The target is serine O-acetyltransferase from Bacteroides reticulotermitis, an enzyme of cysteine biosynthesis; the sequence may represent only one domain. The site is an exposed β-strand and its neighbouring loops, engaged by an 89-residue minibinder.

Target sequence: MDKKKGPGLYIGHGWGTVVNASSIGKNCIIYQNVTIGSRNLKEPIIGDNVVITAHAILLGDIKIGNGSKIGPGAVVVKDVPGNAVVVSPSPIIIKQDNEKVNIVLS

Starting binder sequence: SRRAALFERFLAAVREEAGEYGEVEQVGPYEARLSFRDDDGVRHEMTFTLEADGEVAGNMAADADEPDEEIEALHRDLLRRLEAWRAAQ

Here is the predicted structure of the unmutated complex.
């Protein structure tokens, strides 16, 4: 039995967002270039009132709890509890002028 | 068809509450979509659904890299108004 996607989700042409979720809850906000995809034939479950910011990637058998916000560019392959804010780690410069460095860009 | 009859009134309510912000179109048997570009040219689409149980839901998508607090607040406010409309039916 196919599960329907959550109510009210419409993604406009050319926005680069791919949605392959088991379900998406009510009142979600999804920005451009988001990937919600399967892994090992399992698809994410997105709760209610979730915000998924641009360029985020959500993969596989995971649950995104109600009211959570997925920060830009985050790669999420584990469950997120409700009312959480997910961010990606800051980039790090590890080489400059052919020398090793460790400079966090935050 | 009870849901279908209610949807005709729902679509009218969406046009009443949201029509000043952009274009309202029926995009499915129980879905109405508000579309507009904001002051920065970002396209926004807010889809309001009359669910099988008669409740109202809405999701939003935006052609943007960064969230806009004012547009997210508008979405929540419109959803709240439509929920209030539904409760009064």
């Amino acid at each position: 039995m196919d599960k329907k996607k959550g109510p009210g989700l419409y993604i406009g042409h050319g926005w680069g967002t791919v949605v392959n979720a088991s379900s998406i809850g009510k009142n979600c906000i999804i920005y451009q270039n988001v990937t919600i995809g399967s892994r090992n034939l399992k698809e994410p479950i997105i709760g209610d009132n979730v915000v998924i910011t641009a360029h985020a990637i959500l993969l596989g058998d995971i649950k995104i709890g109600n009211g959570s916000k997925i920060g830009p560019g985050a790669v999420v392959v584990k469950d997120v509890p409700g009312n959480a804010v997910v961010v990606s780690p800051s980039p790090i410069i590890i080489k400059q002028d052919n020398e090793k460095v460790n400079i966090v860009l935050s | 068809s009870r849901r279908a009859a209610l949807f005709e009134r729902f679509l009218a309510a969406v046009r009443e509450e949201a029509g000043e912000y952009g274009e309202v179109e029926q995009v499915g048997p129980y879905e109405a979509r508000l579309s507009f570009r904001d002051d920065d040219g970002v396209r926004h689409e807010m889809t309001f659904t009359l669910e099988a149980d008669g409740e109202v839901a809405g999701n939003m998508a935006a052609d943007a890299d960064e969230p806009d607090e004012e547009i997210e607040a508008l979405h929540r406010d419109l959803l709240r108004r439509l929920e209030a409309w539904r409760a009064a039916q």

Initially, the binder's fourth strand pairs with the backbone of target residues Asn27 to Gln32. Its third strand lies against target Trp15, and its second helix against target Asn27, Ile29 and Tyr31. All structures and binding changes described here are computational predictions, not observations. Substitutions always refer to the binder, and each trial builds on the best design so far.

## Trial 1

A61M lengthens a fourth-strand alanine that rests on target Trp15. The variant is predicted to bind more tightly than the starting design, and it is carried forward. Met61 keeps the Trp15 contact and also reaches target Thr17, probably covering surface that a methyl group leaves open.

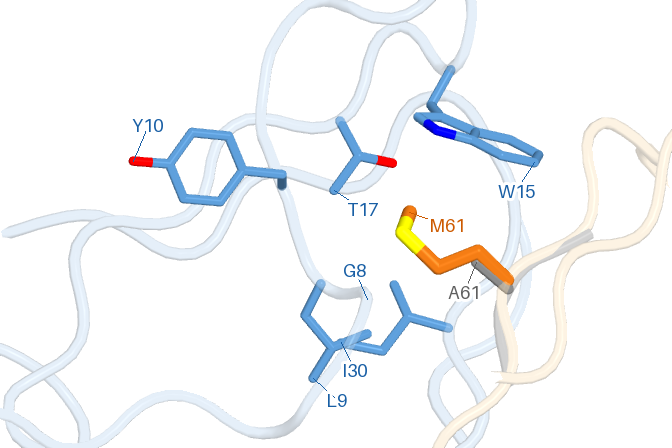
A61M near target Trp15, Thr17 and Ile30, with the old side chain gray, the new one orange and target residues blue. Only one of the repeated predictions is pictured each time, with dashes for its possible hydrogen bonds; the text follows the consensus of the predictions, so the two can differ.

## Trial 2

D65E/D68P/E72W alters loop residues Asp65, hydrogen-bonded to target Gln32 and His55, and Asp68, which grazes target Tyr31. It also replaces helical Glu72, which lies on target Ile29 and Tyr31 and hydrogen-bonds to the latter. The predicted binding outlook is strongly negative, and the set is dropped. The complex cannot be modelled reliably, so no single cause can be assigned.

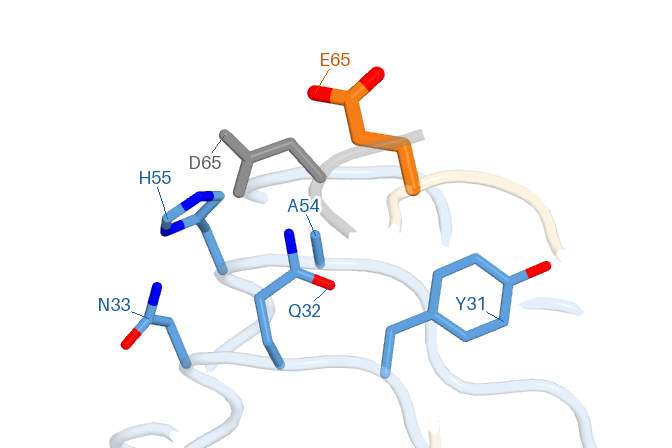
D65E near target Gln32, Ala54 and His55.

## Trial 3

A57P/G58D changes fourth-strand Ala57, which touches target Lys26, and Gly58, whose backbone bonds to target Asn27. The modelled interaction suffers severely, and neither substitution is kept. No dependable binding mode emerges. Proline lacks an amide hydrogen and may distort the strand, although the aspartate could also contribute.

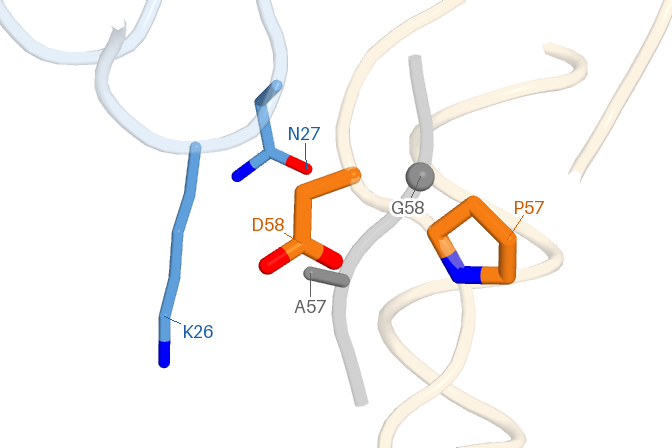
A57P/G58D near target Lys26 and Asn27.

## Trial 4

G58A/N59L/L79F replaces Gly58, paired with target Asn27; Asn59, which touches target Cys28 and bonds to the Asn27 and Cys28 backbone; and helical Leu79, which rests on Asn27. Next to the best design so far, the variant is predicted to bind better, and all three are retained.

Ala58 pairs with both Asn27 and Cys28, Leu59 lies against target Cys28 and Ile30, and Phe79 covers target Lys26 and Asn27. Binder His75 gains a hydrogen bond to Asn27, while binder Pro67 leaves target Thr53. Fuller strand pairing and added nonpolar burial plausibly share the credit.

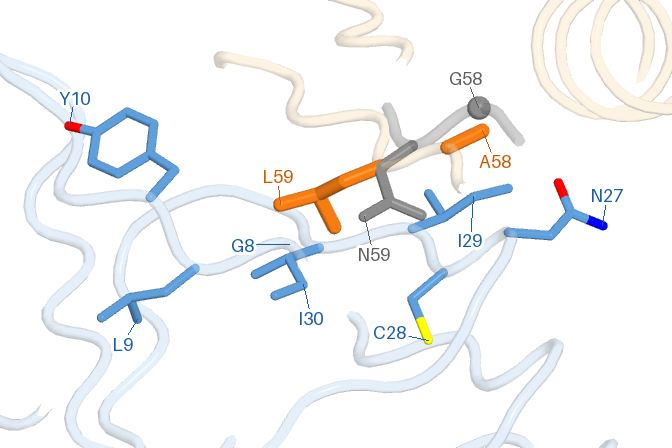
G58A/N59L near target Asn27, Cys28 and Ile30.

## Trial 5

E72Y replaces the helical glutamate that lies over target Ile29 and Tyr31 and hydrogen-bonds to Tyr31. With E72Y, predicted binding weakens sharply, so Glu72 stays. The tyrosine touches target Ile29 and Val51 but loses both interactions with Tyr31. This suggests that new hydrophobic contact cannot replace a carboxylate placed to accept the phenolic hydrogen bond.

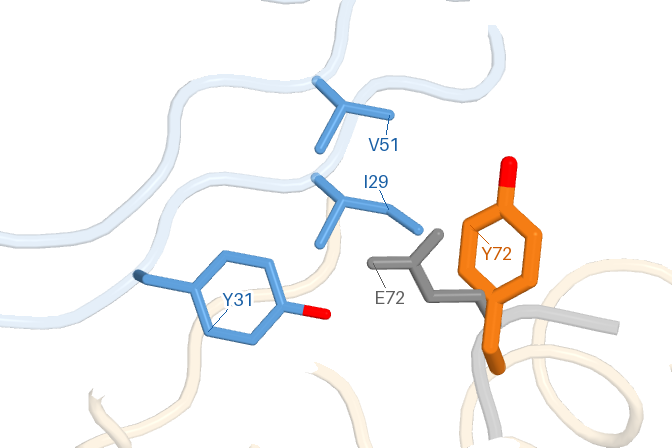
E72Y near target Ile29, Tyr31 and Val51.

## Trial 6

L59I/A62Y alters Leu59, seated on target Cys28 and Ile30, and Ala62, which pairs with target Ile30 and Gln32 and touches Tyr31. The pair counts as a loss for predicted binding and is discarded. Tyr62 preserves the alanine's contacts, but Ile59 trades both its partners for target Ile24, and binder His75 loses target Asn27 and Ile29. These losses may outweigh the contacts gained elsewhere.

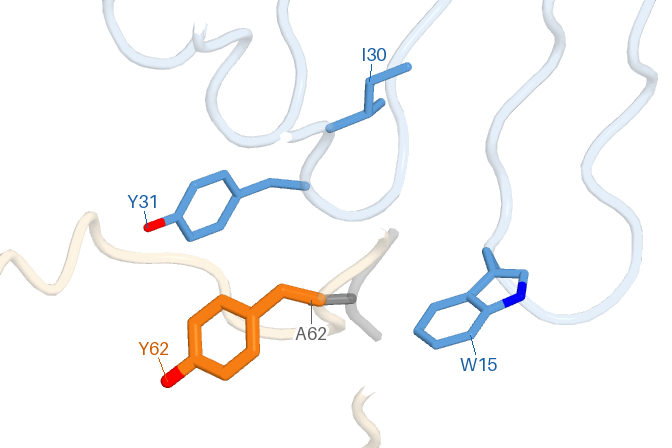
A62Y near target Trp15, Ile30 and Tyr31.

## Trial 7

D63N/R76T changes loop residue Asp63, which lies on target Trp15, and helical Arg76, which bonds to the target Asn27 backbone. This variant is expected to bind more tightly than the best design so far, and it takes that place.

Asn63 stays on Trp15, and Thr76 also hydrogen-bonds to Asn27. Binder Asp65, Pro67 and Asp68 gain contacts with target Ala54, Thr53 and Tyr31, respectively, although binder Met61 loses one with Ile30. The loop appears better seated, but the effects of the two substitutions cannot be separated.

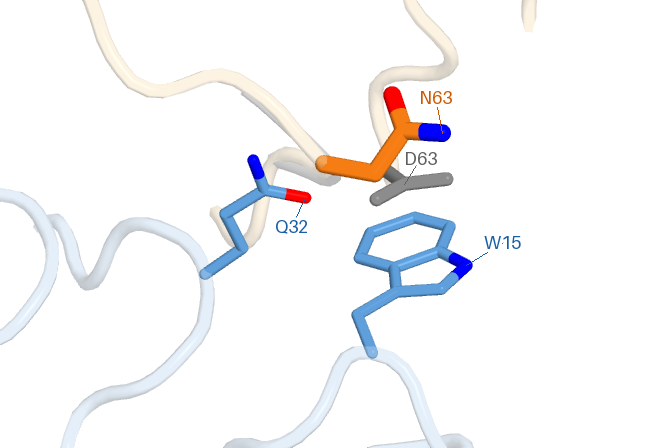
D63N near target Trp15 and Gln32.

## Trial 8

E31Q neutralizes a second-strand glutamate with no persistent target contact. The predicted binding outlook is neutral, and the substitution is not adopted. Gln31 only brushes target Tyr10, so the charge at this peripheral position probably matters little.

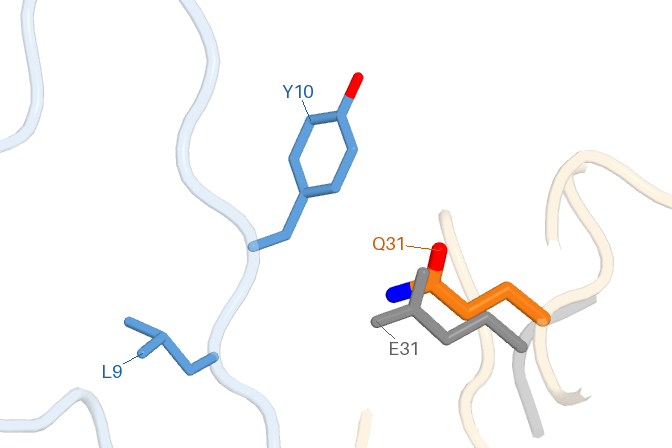
E31Q near target Leu9 and Tyr10.

## Trial 9

T49S/E72L replaces third-strand Thr49, which by now has no stable target contact, and Glu72, the partner of target Ile29 and Tyr31. The modelled interaction suffers greatly, and the pair is rejected. Ser49 remains unengaged. Leu72 touches both of the glutamate's partners but cannot hydrogen-bond to Tyr31, and the bonds from binder His75 to target Cys28 and binder Thr76 to target Asn27 disappear. As with E72Y, losing the Tyr31 bond may be costly, though T49S could contribute.

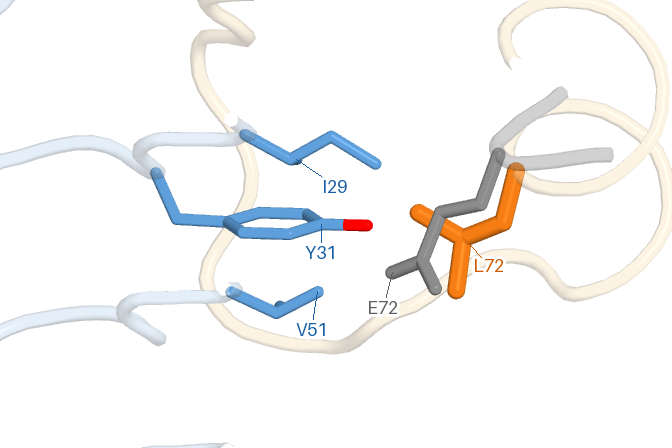
E72L near target Ile29, Tyr31 and Val51.

## Trial 10

R43L/E45L/L59I changes two third-strand residues lying on target Trp15, together with Leu59, which now touches target Met1, Cys28 and Ile30. Relative to the best design so far, the variant is predicted to bind worse and is set aside. Both new leucines still touch Trp15, whereas Ile59 again shifts to target Ile24, and binder His75 loses its Cys28 bond. The recurring shift suggests that isoleucine fits poorly, although L59I is not tested alone.

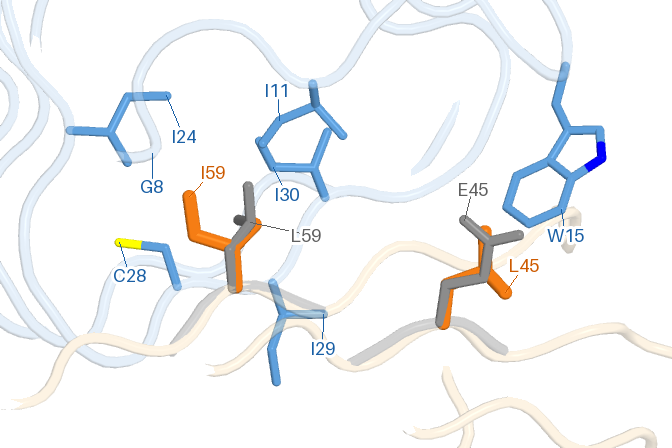
E45L/L59I near target Trp15, Ile24, Cys28 and Ile30.

## Trial 11

E45S shortens the third-strand glutamate that lies against target Trp15. With this substitution, computed binding falls steeply, and Glu45 is kept. Ser45 has no lasting target contact, which suggests that the position needs enough length to reach the indole ring.

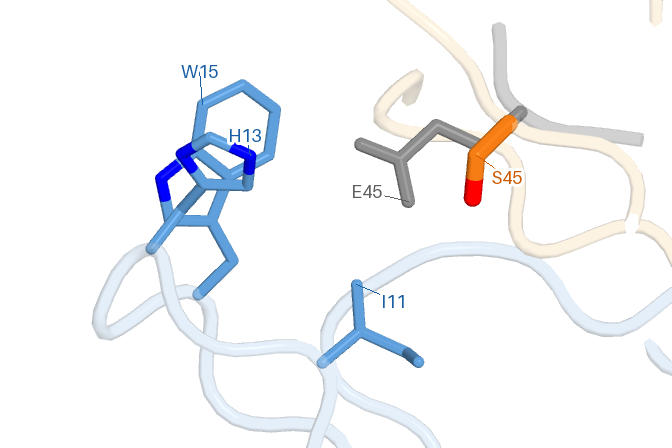
E45S near target His13 and Trp15.

## Trial 12

A57T/F79L alters Ala57, beside target Lys26, and Phe79, which covers target Lys26 and Asn27. The pair rates as a major loss for predicted binding and is not retained. Thr57 keeps its contact, but Leu79 reaches only Asn27, and binder His75 and Thr76 lose their respective bonds to target Cys28 and Asn27. The aromatic ring may help seat the helix, although a penalty from threonine cannot be excluded.

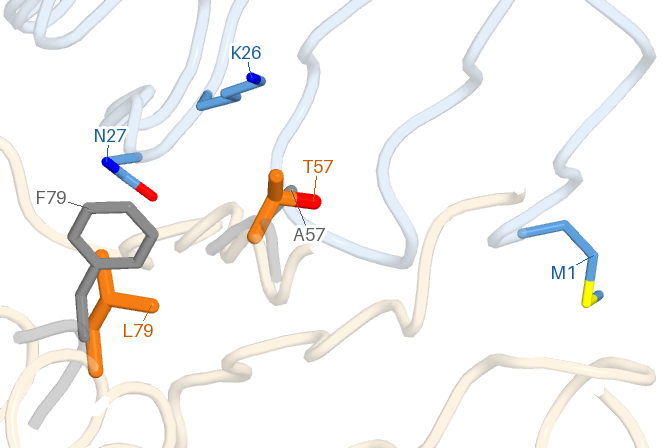
A57T/F79L near target Lys26 and Asn27.

## Trial 13

T49N replaces the third-strand threonine that makes no consistent target contact. The variant is predicted to bind less tightly than the best design so far, and it is dropped. Asn49 is likewise unengaged, so contacts do not explain the result.

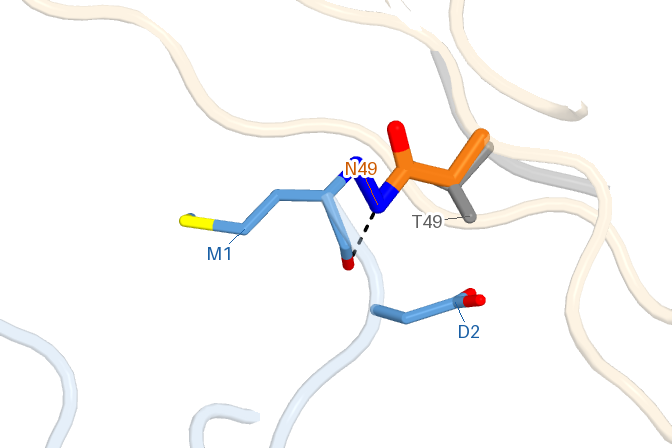
T49N near target Met1 and Asp2.

## Trial 14

T49L places a hydrophobic side chain at the same unengaged position. The predicted binding outlook is negative, and Thr49 remains. Leu49 only skims target Lys5. Since neither asparagine nor leucine is β-branched, threonine may serve by stabilizing the binder's own sheet.

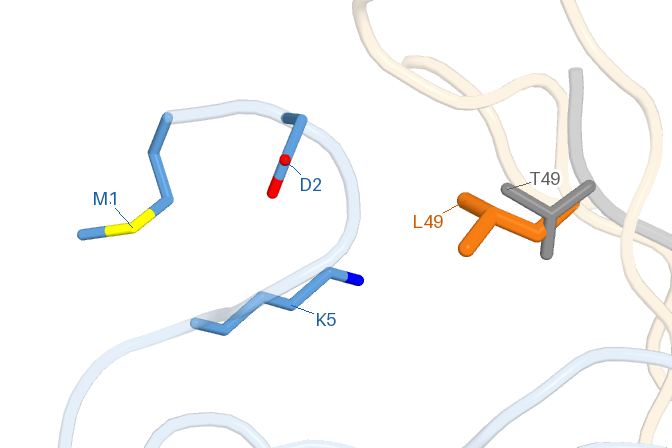
T49L near target Met1, Asp2 and Lys5.

## Trial 15

L59K introduces a charge where leucine meets target Met1, Cys28 and Ile30. The modelled interaction suffers heavily, and the substitution is rejected. Lys59 abandons all three for target Tyr10, and binder Asp65, Pro67 and His75 each lose a contact. The nonpolar patch probably cannot accommodate an ammonium group.

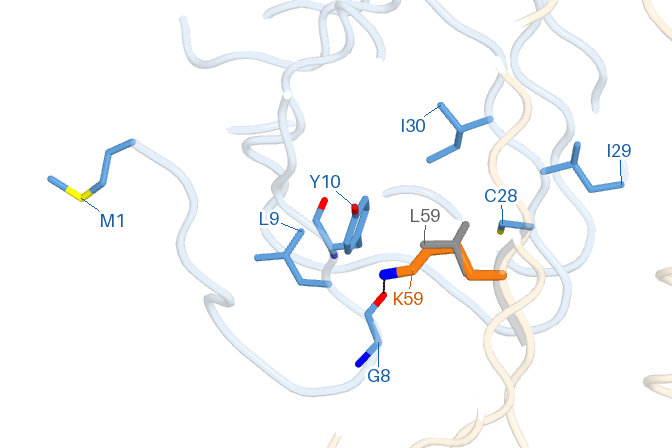
L59K near target Met1, Tyr10, Cys28 and Ile30.

## Trial 16

L59T puts a small, polar, β-branched residue in place of the leucine on target Met1, Cys28 and Ile30. Against the best design so far, the variant is predicted to bind far worse, so Leu59 stays. No reliable complex is obtained; threonine presumably lacks the reach and hydrophobicity to fill this patch.

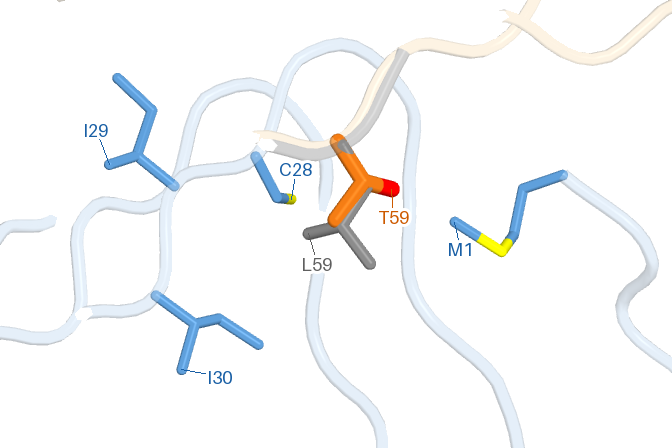
L59T laid onto the earlier design's pose, near target Met1, Cys28 and Ile30.

## Trial 17

A58Q enlarges the alanine whose backbone pairs with target Asn27 and Cys28. With A58Q, expected binding weakens, and alanine is retained. The pairing survives, but binder Glu55 loses its salt bridge to target Lys26, and binder Asp65 and Pro67 leave target Ala54 and Tyr31. The larger side chain may shift how the binder sits.

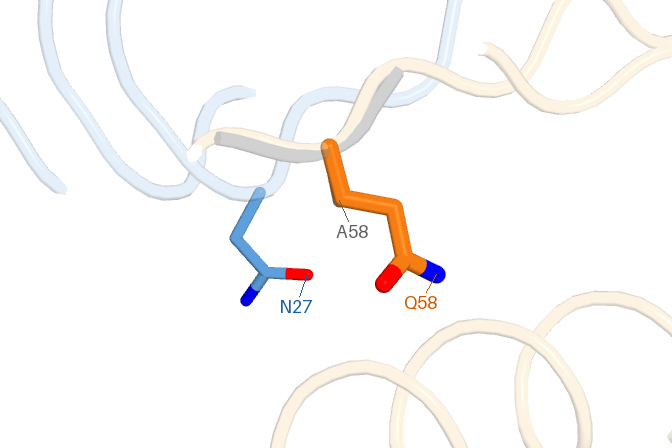
A58Q near target Asn27.

## Trial 18

E51D/N63I/H75S changes third-strand Glu51, which grazes target Lys26; loop residue Asn63, on target Trp15; and helical His75, which bonds to target Asn27 and the Cys28 backbone while touching Ile29. The set amounts to a large loss in predicted binding and is discarded.

Asp51 makes no steady contact, while Ile63 adds target Gly14 and Gln32. Ser75 keeps only Ile29, and the salt bridge from binder Glu55 to Lys26 disappears. The missing polar interactions are a plausible cause, but no substitution is isolated.

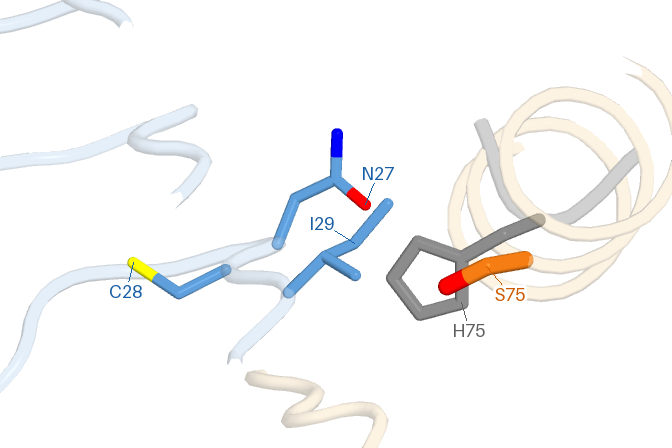
H75S near target Asn27, Cys28 and Ile29.

## Final design

The best design overall comes from trial 7 and carries G58A/N59L/A61M/D63N/R76T/L79F. It is predicted to bind far better than the starting design, with a confidently modelled interface.

Final binder sequence: SRRAALFERFLAAVREEAGEYGEVEQVGPYEARLSFRDDDGVRHEMTFTLEADGEVAALMMANADEPDEEIEALHTDLFRRLEAWRAAQ

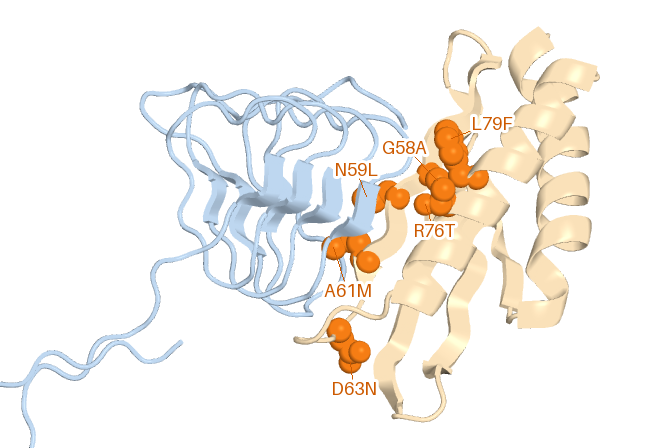
The final complex, with the target pale blue, the binder pale orange and side chains that differ from the start as orange spheres.

## What the predictions favor

The predictions favor a binder strand that pairs with target Asn27, Cys28, Ile30 and Gln32 through positions 58, 60 and 62. Along it, they favor small residues at 57 and 58, leucine at 59 against target Met1, Cys28 and Ile30, and methionine at 61 reaching target Thr17. Binder position 45 appears to need enough length to meet target Trp15, and position 49 does best as threonine despite lacking steady contact.

On the binder's helix, the favored arrangement has Glu72 bonded to target Tyr31, His75 and Thr76 bonded to target Asn27, and Phe79 over target Lys26 and Asn27. In the loop, binder Asn63 lies on Trp15 and Asp65 bonds to target Gln32 and His55. Apart from Glu72, support for these residues comes from combined substitutions.

The predictions argue against charged or small polar residues at 59, a shortened side chain at 45, added bulk at 58 and exchanging the carboxylate at 72 for hydrophobic contact. Less certainly, they also disfavor isoleucine at 59 and proline in the pairing strand.